Mutating a minibinder against a pancrustacean C-type lectin domain

The starting design was a 75-residue minibinder that laid one of its β-strands alongside a strand of its target, a C-type lectin domain-containing protein from Pancrustacea. All structures and effects on binding described here were inferred by computation, and none was observed in an experiment.

Target sequence: MNLEEVNPQLRGGRVGKHYGKTTTSSPDRDSNLDLPVLGSLVQYETSALTNYATEANWYRAAQYCRYHGMHLASIGSQEENDKLEKHIRDFGLGHEHFWTSGTDQASEGTFFWMSTGRPLTFTNWNTGEPNNFVYENGEEEHCLELWNRDGKGLKWNDTPCSFETFFVCEVQ

Starting binder sequence: DLEALLEEFARDGVAQLRDPADPDGPLRAQVGRLSPDRVVIILPDDPDAPLTPAQREQYVRDAVALAREIVRRAR

The two are predicted to dock like this:
């Protein structure tokens, strides 16, 4: 595909690509577009991938939420998790991945909500997560995403922060 | 318009934003309640009916304005 160096479909629902600046590509022709600083909302018209206008890596998603006076969401209870799942499902995106503010980059294995600075007090990890899977390129999983992996509800994964996917902003 | 969305949210815990000129068109943004004073915004991705960057930005601003008013009323 763009480059064979990355196993496609590591997360299944991402069409097997991690091209939002996964170091797998040279400065390819697509990054050649003079995109505005907004990053994810403008840059893909010429590639006909306008659905990627609402997808971003974790850092750009956090920046995007902040730019609009919001922040990446945190989840403090099963009730909040269930409500968010319903909202996502009502959009028809129940199979997609969504960034939250959760991360363990400051200390591997210790997740906290970056947007609030609070430790996780409620957790809802998919079975076997967080696993801090190390990809062949050495990339580690330090960012918390939501994903209904097994059809048993919206649960949590640790995933490389460089992956591009949807995200949830929260207003306070 | 804003009041209608606020009434929808009060009734359903969610408000859905669409093009007012195309009320049967695709959902463009959703504002949903997580708890009494916490609200999230989810932006759809419809590849068959894409938005321009300017259109997307306007929906985001409208969704944020709605969400802020909801939170303000809850406090």
């Amino acid at each position: 595909m763009n480059l064979e160096e990355v196993n496609p479909q590591l997360r299944g629902g991402r069409v097997g690509k991690h091209y939002g600046k996964t170091t797998t590509s040279s400065p390819d022709r697509d990054s050649n577009l003079d995109l505005p600083v907004l990053g994810s909302l403008v840059q893909y018209e010429t590639s006909a991938l306008t659905n990627y206008a609402t997808e971003a890596n974790w850092y750009r998603a956090a920046q995007y939420c902040r730019y609009h006076g919001m922040h990446l969401a945190s989840i403090g209870s099963q009730e909040e998790n269930d409500k968010l799942e319903k909202h996502i499902r009502d959009f028809g995106l129940g199979h997609e991945h969504f960034w939250t503010s959760g991360t363990d980059q400051a200390s591997e294995g210790t997740f906290f909500w970056m947007s609030t600075g609070r430790p996780l007090t409620f957790t809802n990890w998919n079975t076997g997560e967080p696993n801090n899977f190390v990809y062949e390129n050495g990339e580690e999983e330090h960012c918390l995403e939501l994903w209904n992996r097994d059809g048993k509800g919206l649960k949590w994964n640790d995933t490389p922060c460089s992956f591009e996917t949807f995200f949830v902003c929260e207003v306070q | 318009d804003l009041e209608a969305l606020l009434e929808e949210f009060a009734r359903d815990g969610v408000a859905q934003l669409r093009d007012p000129a195309d009320p049967d068109g695709p959902l463009r943004a959703q504002v949903g309640r997580l708890s009494p004073d916490r609200v999230v915004i989810i932006l759809p991705d419809d590849p068959d009916a894409p938005l321009t960057p300017a259109q997307r930005e306007q929906y985001v601003r409208d969704a944020v304005a709605l969400a802020r008013e909801i939170v303000r009323r809850a406090r």

In the binder's third strand, Val39 and Ile41 formed backbone hydrogen bonds with the target's Val171 and Cys169, while Arg38 made salt bridges with the target's Glu80 and Glu170. On one side of this pairing, the binder's strands covered a target helix bearing Leu84, His87 and Phe91. On the other, the binder's second helix met the target's His68, Met70 and Val171. Each candidate was built from and compared with the template, meaning the best design up to that point.

The first candidate carried Arg33→Phe in the binder's second strand, where the arginine had hydrogen-bonded through its backbone to the target's His87. The mutation was computed to be about neutral, and the template was kept. Phenylalanine preserved the bond and added packing against the target's Lys83. A backbone bond can survive a very different side chain, which probably explained the tolerance.

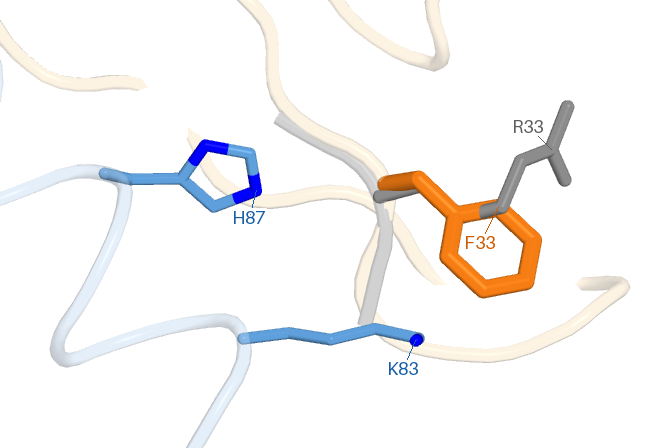
Arg33→Phe beside Lys83 and His87, with the old side chain in gray, the new one in orange and target residues in blue. Dashes in these pictures mark polar contacts in a single prediction; the description keeps to bonds found in a majority of the models.

Arg68→Leu altered a residue in the binder's second helix that had only grazed the target's His68, Gly69 and Val171. It was computed to be strongly unfavorable and was dropped. Leucine packed against Val171, while the binder's Glu57 lost its hydrogen bond to the target's His68. The arginine's charge or reach may have mattered, but these contacts hardly accounted for so large a penalty.

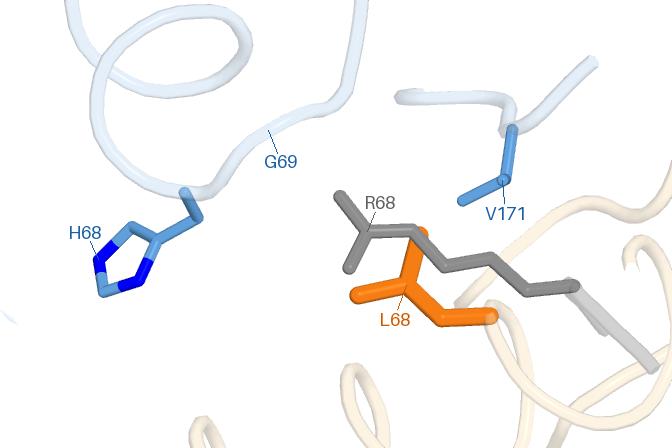
Arg68→Leu with the target's His68, Gly69 and Val171.

Leu27→Ile and Val60→Leu were tried together. The binder's Leu27, in a loop, had rested on the target's Phe91, and Val60, in the second helix, on the target's His68. The pair was computed to be unfavorable, so the template stood. Ile27 still met Phe91 and Leu60 reached the target's Tyr64 as well as His68, but the hydrogen bond from the binder's Glu57 was again lost. A larger residue at 60 may have nudged the helix, although the two mutations could not be judged separately.

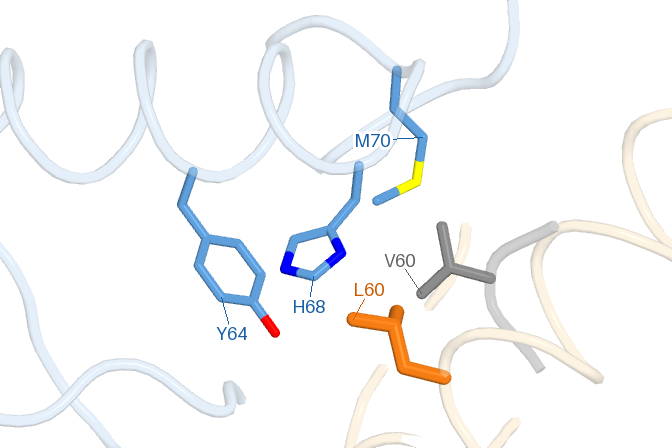
Val60→Leu with the target's Tyr64, His68 and Met70.

In a binder loop, Gly13→Ser added a small polar side chain to a residue that had scarcely reached the target's His87. Computation showed essentially no change, and the glycine stayed. Serine was just as marginal a contact, suggesting that it lay too far out to contribute.

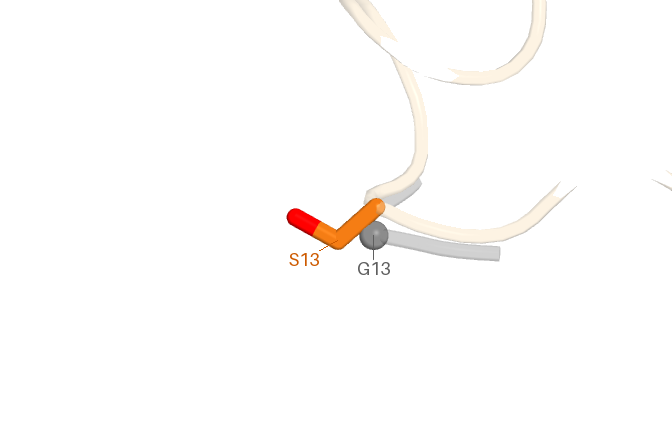
Gly13→Ser, with no target residue near enough to be drawn.

Val40→Ile lengthened a side chain in the binder's pairing strand that had sat against the target's Val168 and Glu170. This candidate was computed to be unfavorable and was set aside. Isoleucine retained Val168 but exchanged Glu170 for the target's His87. Both amino acids suit β-strands, so the likelier problem was room for the extra methyl group.

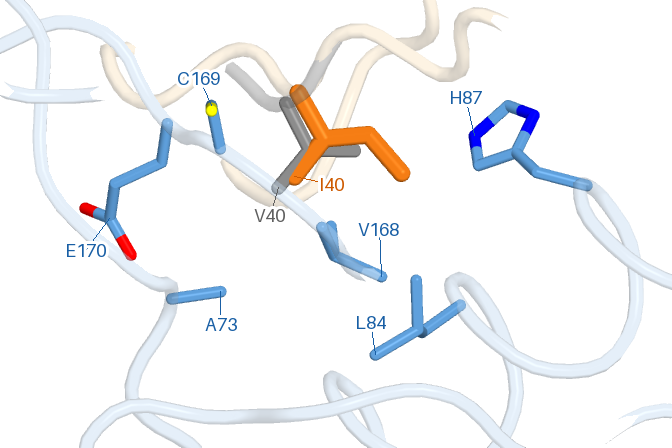
Val40→Ile among the target's Leu84, His87, Val168 and Glu170.

Arg33→Leu revisited the binder position whose backbone bonded to the target's His87. The computed effect was negligible, leaving the template unchanged. That bond persisted, although the binder's Gln30 lost its own bond to the His87 backbone. With arginine, phenylalanine and leucine faring alike, position 33 appeared to contribute mainly through its main chain.

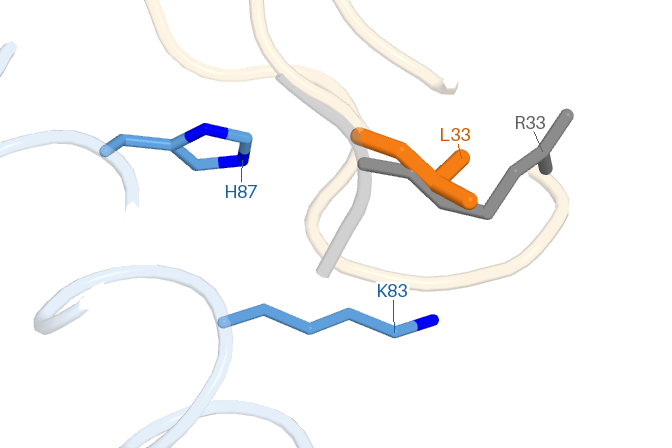
Arg33→Leu beside the target's Lys83 and His87.

Further along the binder's pairing strand, Ile42→Trp replaced a residue nestled among the target's His87, Ile88 and Phe91. The tryptophan was computed to be unfavorable and was not kept. It touched Phe91 and the target's Phe98 but gave up His87 and Ile88, and the binder's Gln30 lost its bond to the His87 backbone. The broad, rigid ring probably could not settle into a hydrophobic site that accommodated isoleucine.

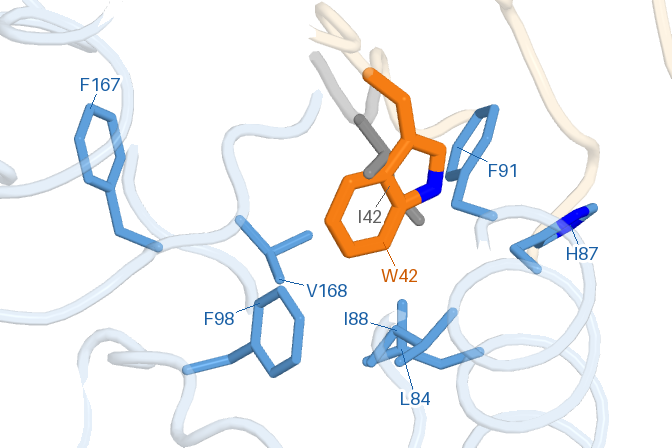
Ile42→Trp with the target's His87, Ile88, Phe91 and Phe98.

Another candidate combined Leu34→Tyr with Val39→Leu. In the binder's second strand, Leu34 had lain against the target's Glu80 and Leu84, while Val39 paired with the backbone of the target's Val171. Together they were computed to be unfavorable, and neither was retained. Leu39 maintained the pairing, and Tyr34 added packing on the target's Lys83 and Glu170 and hydrogen bonds to Glu170 and the Ser74 backbone. Elsewhere, the binder's Gln30 and Glu57 lost their hydrogen bonds. Tyrosine's bulk may have shifted the binder, or leucine may have suited the strand less well than valine. Either way, a richer set of local contacts did not make a better design.

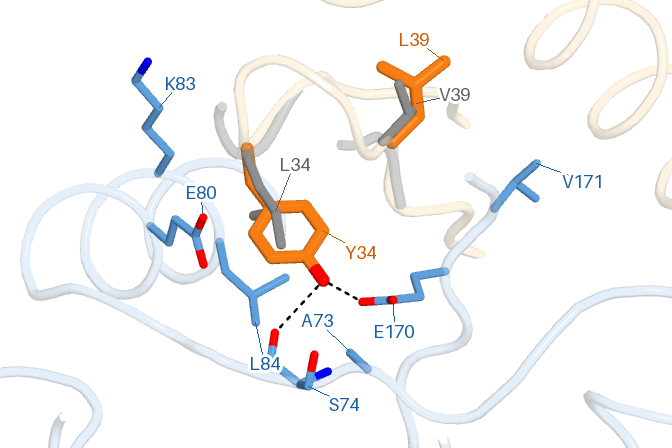
Leu34→Tyr and Val39→Leu with the target's Ser74, Glu80, Lys83, Leu84, Glu170 and Val171.

Val40→Ile was then paired with Pro53→Asn. The valine had contacted the target's Val168 and Glu170, whereas the proline, in the binder's second helix, had no lasting contact with the target. The combination was computed to be unfavorable and was discarded. Ile40 met the target's Leu84, His87 and Val168, and Asn53 remained out of contact. Since isoleucine alone had also carried a penalty, it was the likelier cause.

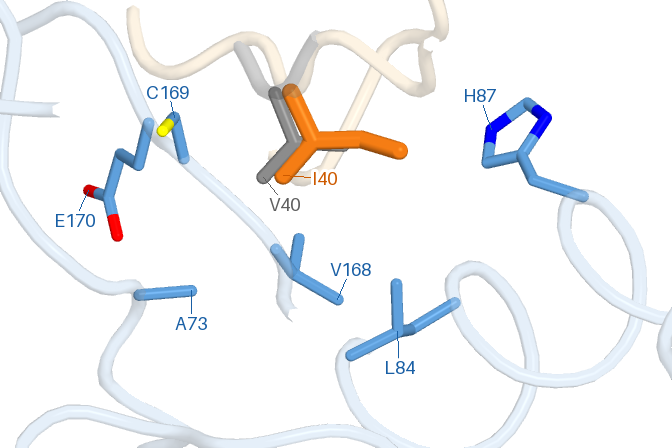
Val40→Ile with the target's Leu84, His87, Val168 and Glu170.

Val14→Arg put a long, positive side chain in the binder's first strand, where valine had leaned on the target's His87. This mutation was computed to be favorable, and the candidate became the template. Arginine formed a salt bridge with the target's Asp90, which apparently outweighed its closeness to the target's like-charged Lys86.

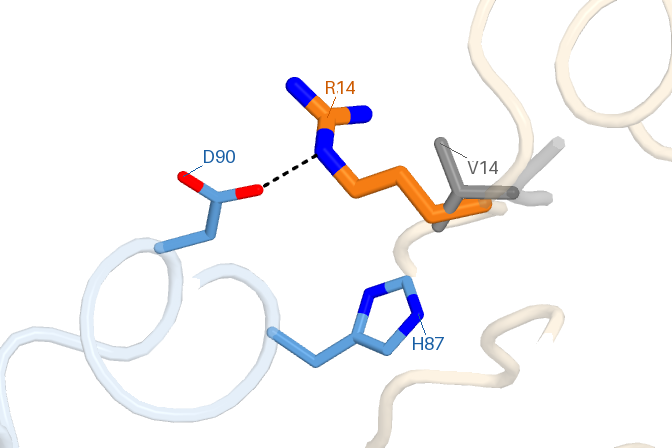
Val14→Arg with the target's His87 and Asp90.

On this template, Val40→Met was combined with Val60→Ile. The binder's Val40 had touched the target's Val168 and Glu170, and Val60 the target's His68. The result was computed to be highly unfavorable, and both valines stayed. Met40 left Glu170 and reached the target's Leu84 and His87, while Ile60 extended to the target's Tyr64. The binder's Asp45 also came away from the target's Phe166. Enlarging residues on both sides of the paired strands may have kept the binder from seating properly, though the cost could not be divided between them.

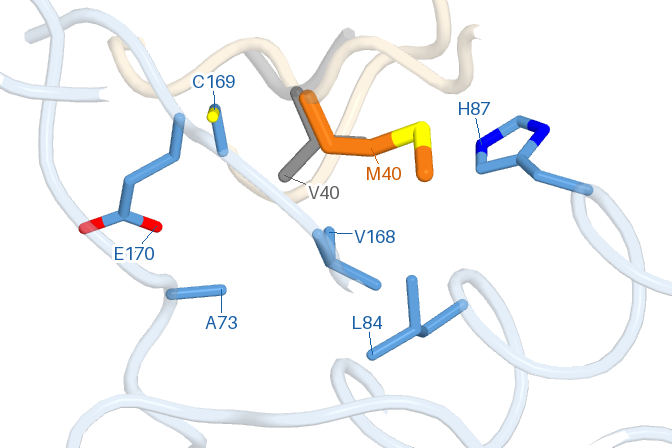
Val40→Met among the target's Leu84, His87, Val168 and Glu170.

Gln30→Glu changed the charge, but hardly the shape, of a residue in the binder's second strand that had bonded to the backbone of the target's His87 and packed on Phe91. It was computed to be strongly unfavorable and was rejected. Glutamate still touched Phe91 and bonded to His87, but no longer to its backbone, and the binder's Arg14 lost its salt bridge with the target's Asp90. Unlike glutamine, charged glutamate cannot donate a hydrogen bond to a backbone carbonyl. Because Arg33→Leu had lost that bond at little cost, the new negative charge and the broken salt bridge probably mattered more.

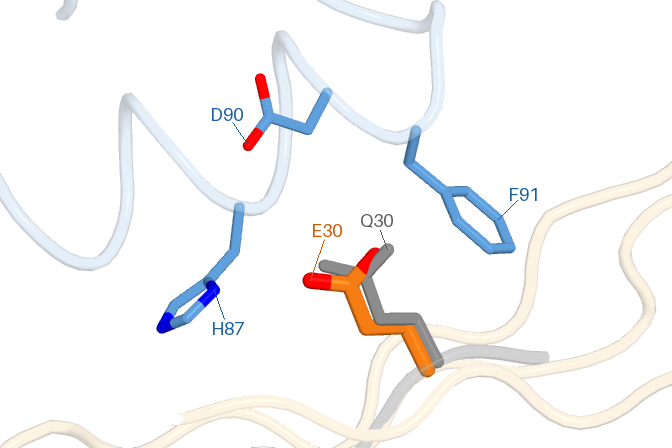
Gln30→Glu with the target's His87, Asp90 and Phe91.

Asp45→Glu lengthened a binder loop residue that had touched the target's Phe166 and lain near the like-charged Glu55. The candidate was computed to be roughly equivalent to the template, which was retained. Glutamate traded both neighbors for packing on the target's Asn51, so relief from repulsion may have offset the loss of Phe166.

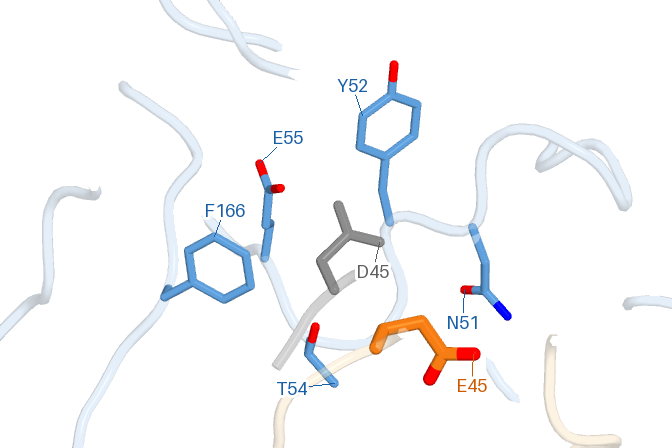
Asp45→Glu with the target's Asn51, Glu55 and Phe166.

Leu27→Thr and Ile41→Val both shortened binder side chains. Leu27 had rested on the target's Phe91, while Ile41 had packed on the target's Met70 and paired with the Cys169 backbone. This pair was computed to be favorable, and both mutations entered the template. Thr27 only brushed Phe91, Val41 preserved the isoleucine's contacts, and the binder's Ile42 moved from the target's His87 and Ile88 toward Val168. Less bulk may have let the strand settle differently, but the contacts offered no clear explanation, and neither mutation was tested alone.

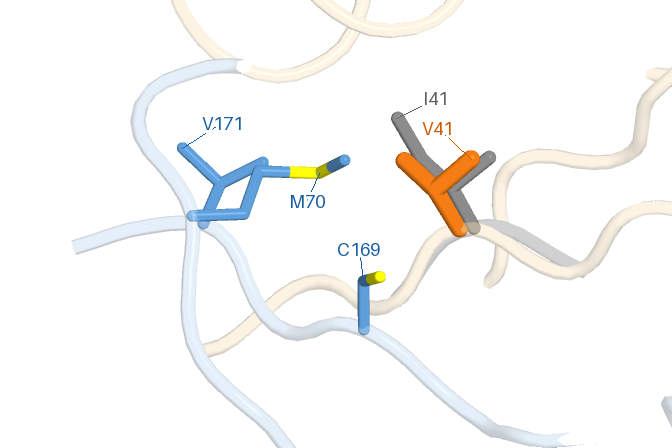
Ile41→Val with the target's Met70, Cys169 and Val171.

Gly32→Leu introduced a side chain in the binder's second strand, where glycine had made only glancing contact with the target's His87. Its computed effect was very unfavorable, so glycine remained. Leucine packed on the target's Leu84 and His87, and the binder's Arg14 and Gln30 formed new bonds to His87. However, Gln30 lost its bond to that residue's backbone, the binder's Arg33 lost its backbone bond, and Leu34 lost Leu84. The leucine seemed to act as a wedge where glycine had let the strand lie close to the target helix.

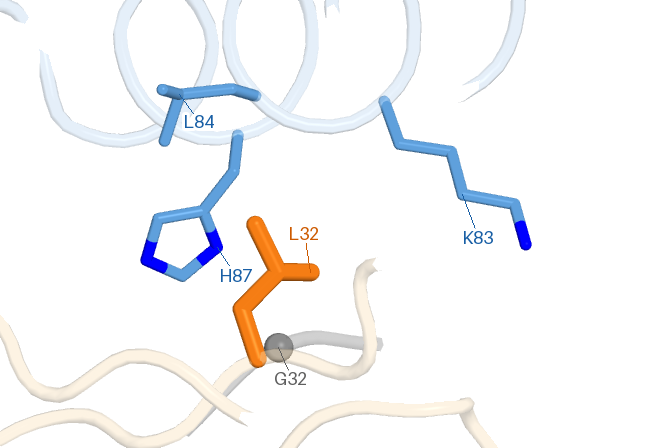
Gly32→Leu with the target's Lys83, Leu84 and His87.

At the end of the binder's pairing strand, Pro44→Lys replaced a residue that had packed against the target's Phe91. The lysine was computed to be favorable and was carried forward. It packed on the target's Phe91 and Leu93 and hydrogen-bonded to the Phe91 backbone. The binder's Gln16 also gained contact with Phe91 and a bond to the backbone of the target's Asp90, although Glu57 lost its bond to the target's His68. Lysine plausibly suited this spot because its carbon chain could cover hydrophobic surface while its amine reached a free carbonyl at the end of the target helix.

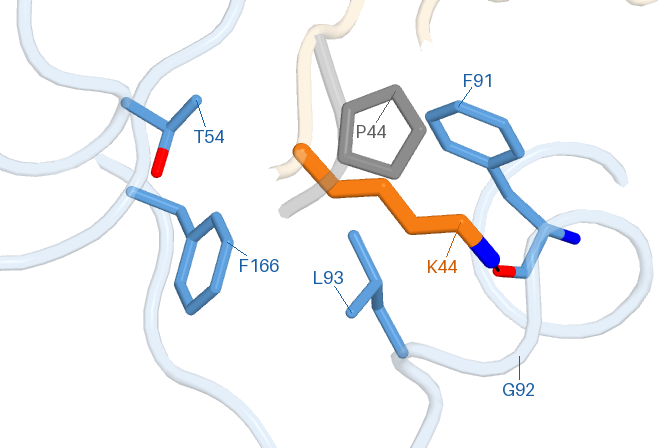
Pro44→Lys with the target's Phe91, Gly92 and Leu93.

That candidate was the best overall, combining Val14→Arg, Leu27→Thr, Ile41→Val and Pro44→Lys. It was computed to be far more favorable than the starting design, and its interface was predicted with confidence.

Final binder sequence: DLEALLEEFARDGRAQLRDPADPDGPTRAQVGRLSPDRVVVILKDDPDAPLTPAQREQYVRDAVALAREIVRRAR

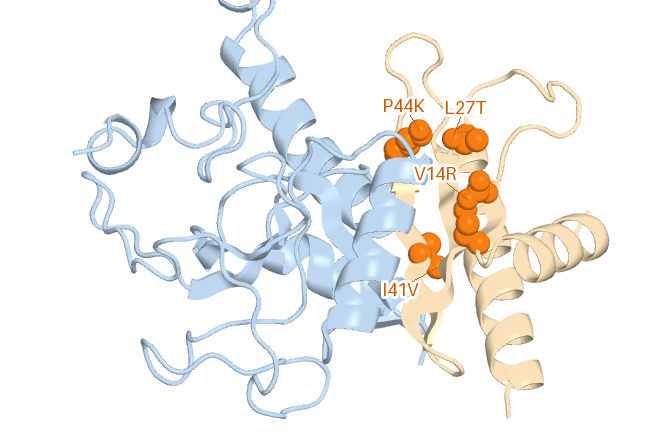
The final complex, with the target in pale blue, the binder in pale orange and the side chains that differ from the start as orange spheres.

For this target, the predictions favored a binder strand paired with the backbone of Cys169 and Val171 and lined with compact hydrophobic side chains: valine at binder positions 39, 40 and 41, and isoleucine at 42. Glycine at 32 and a neutral amide at 30 suited the surface around the target's His87. The best design also kept Leu34 on the target's Leu84, Arg38 by its Glu80 and Glu170, and Val60 and Arg68 in the binder's second helix. The clearest predicted gains from single mutations came from long, positive side chains at the end of the target helix, with binder Arg14 reaching Asp90 and Lys44 reaching Phe91 and Leu93. Binder positions 13, 33 and 45 tolerated the changes tried. The predictions argued against extra bulk at 32, 40 and 42, a negative charge at 30 and leucine at 68, and, less certainly, against larger residues at 34, 39 and 60.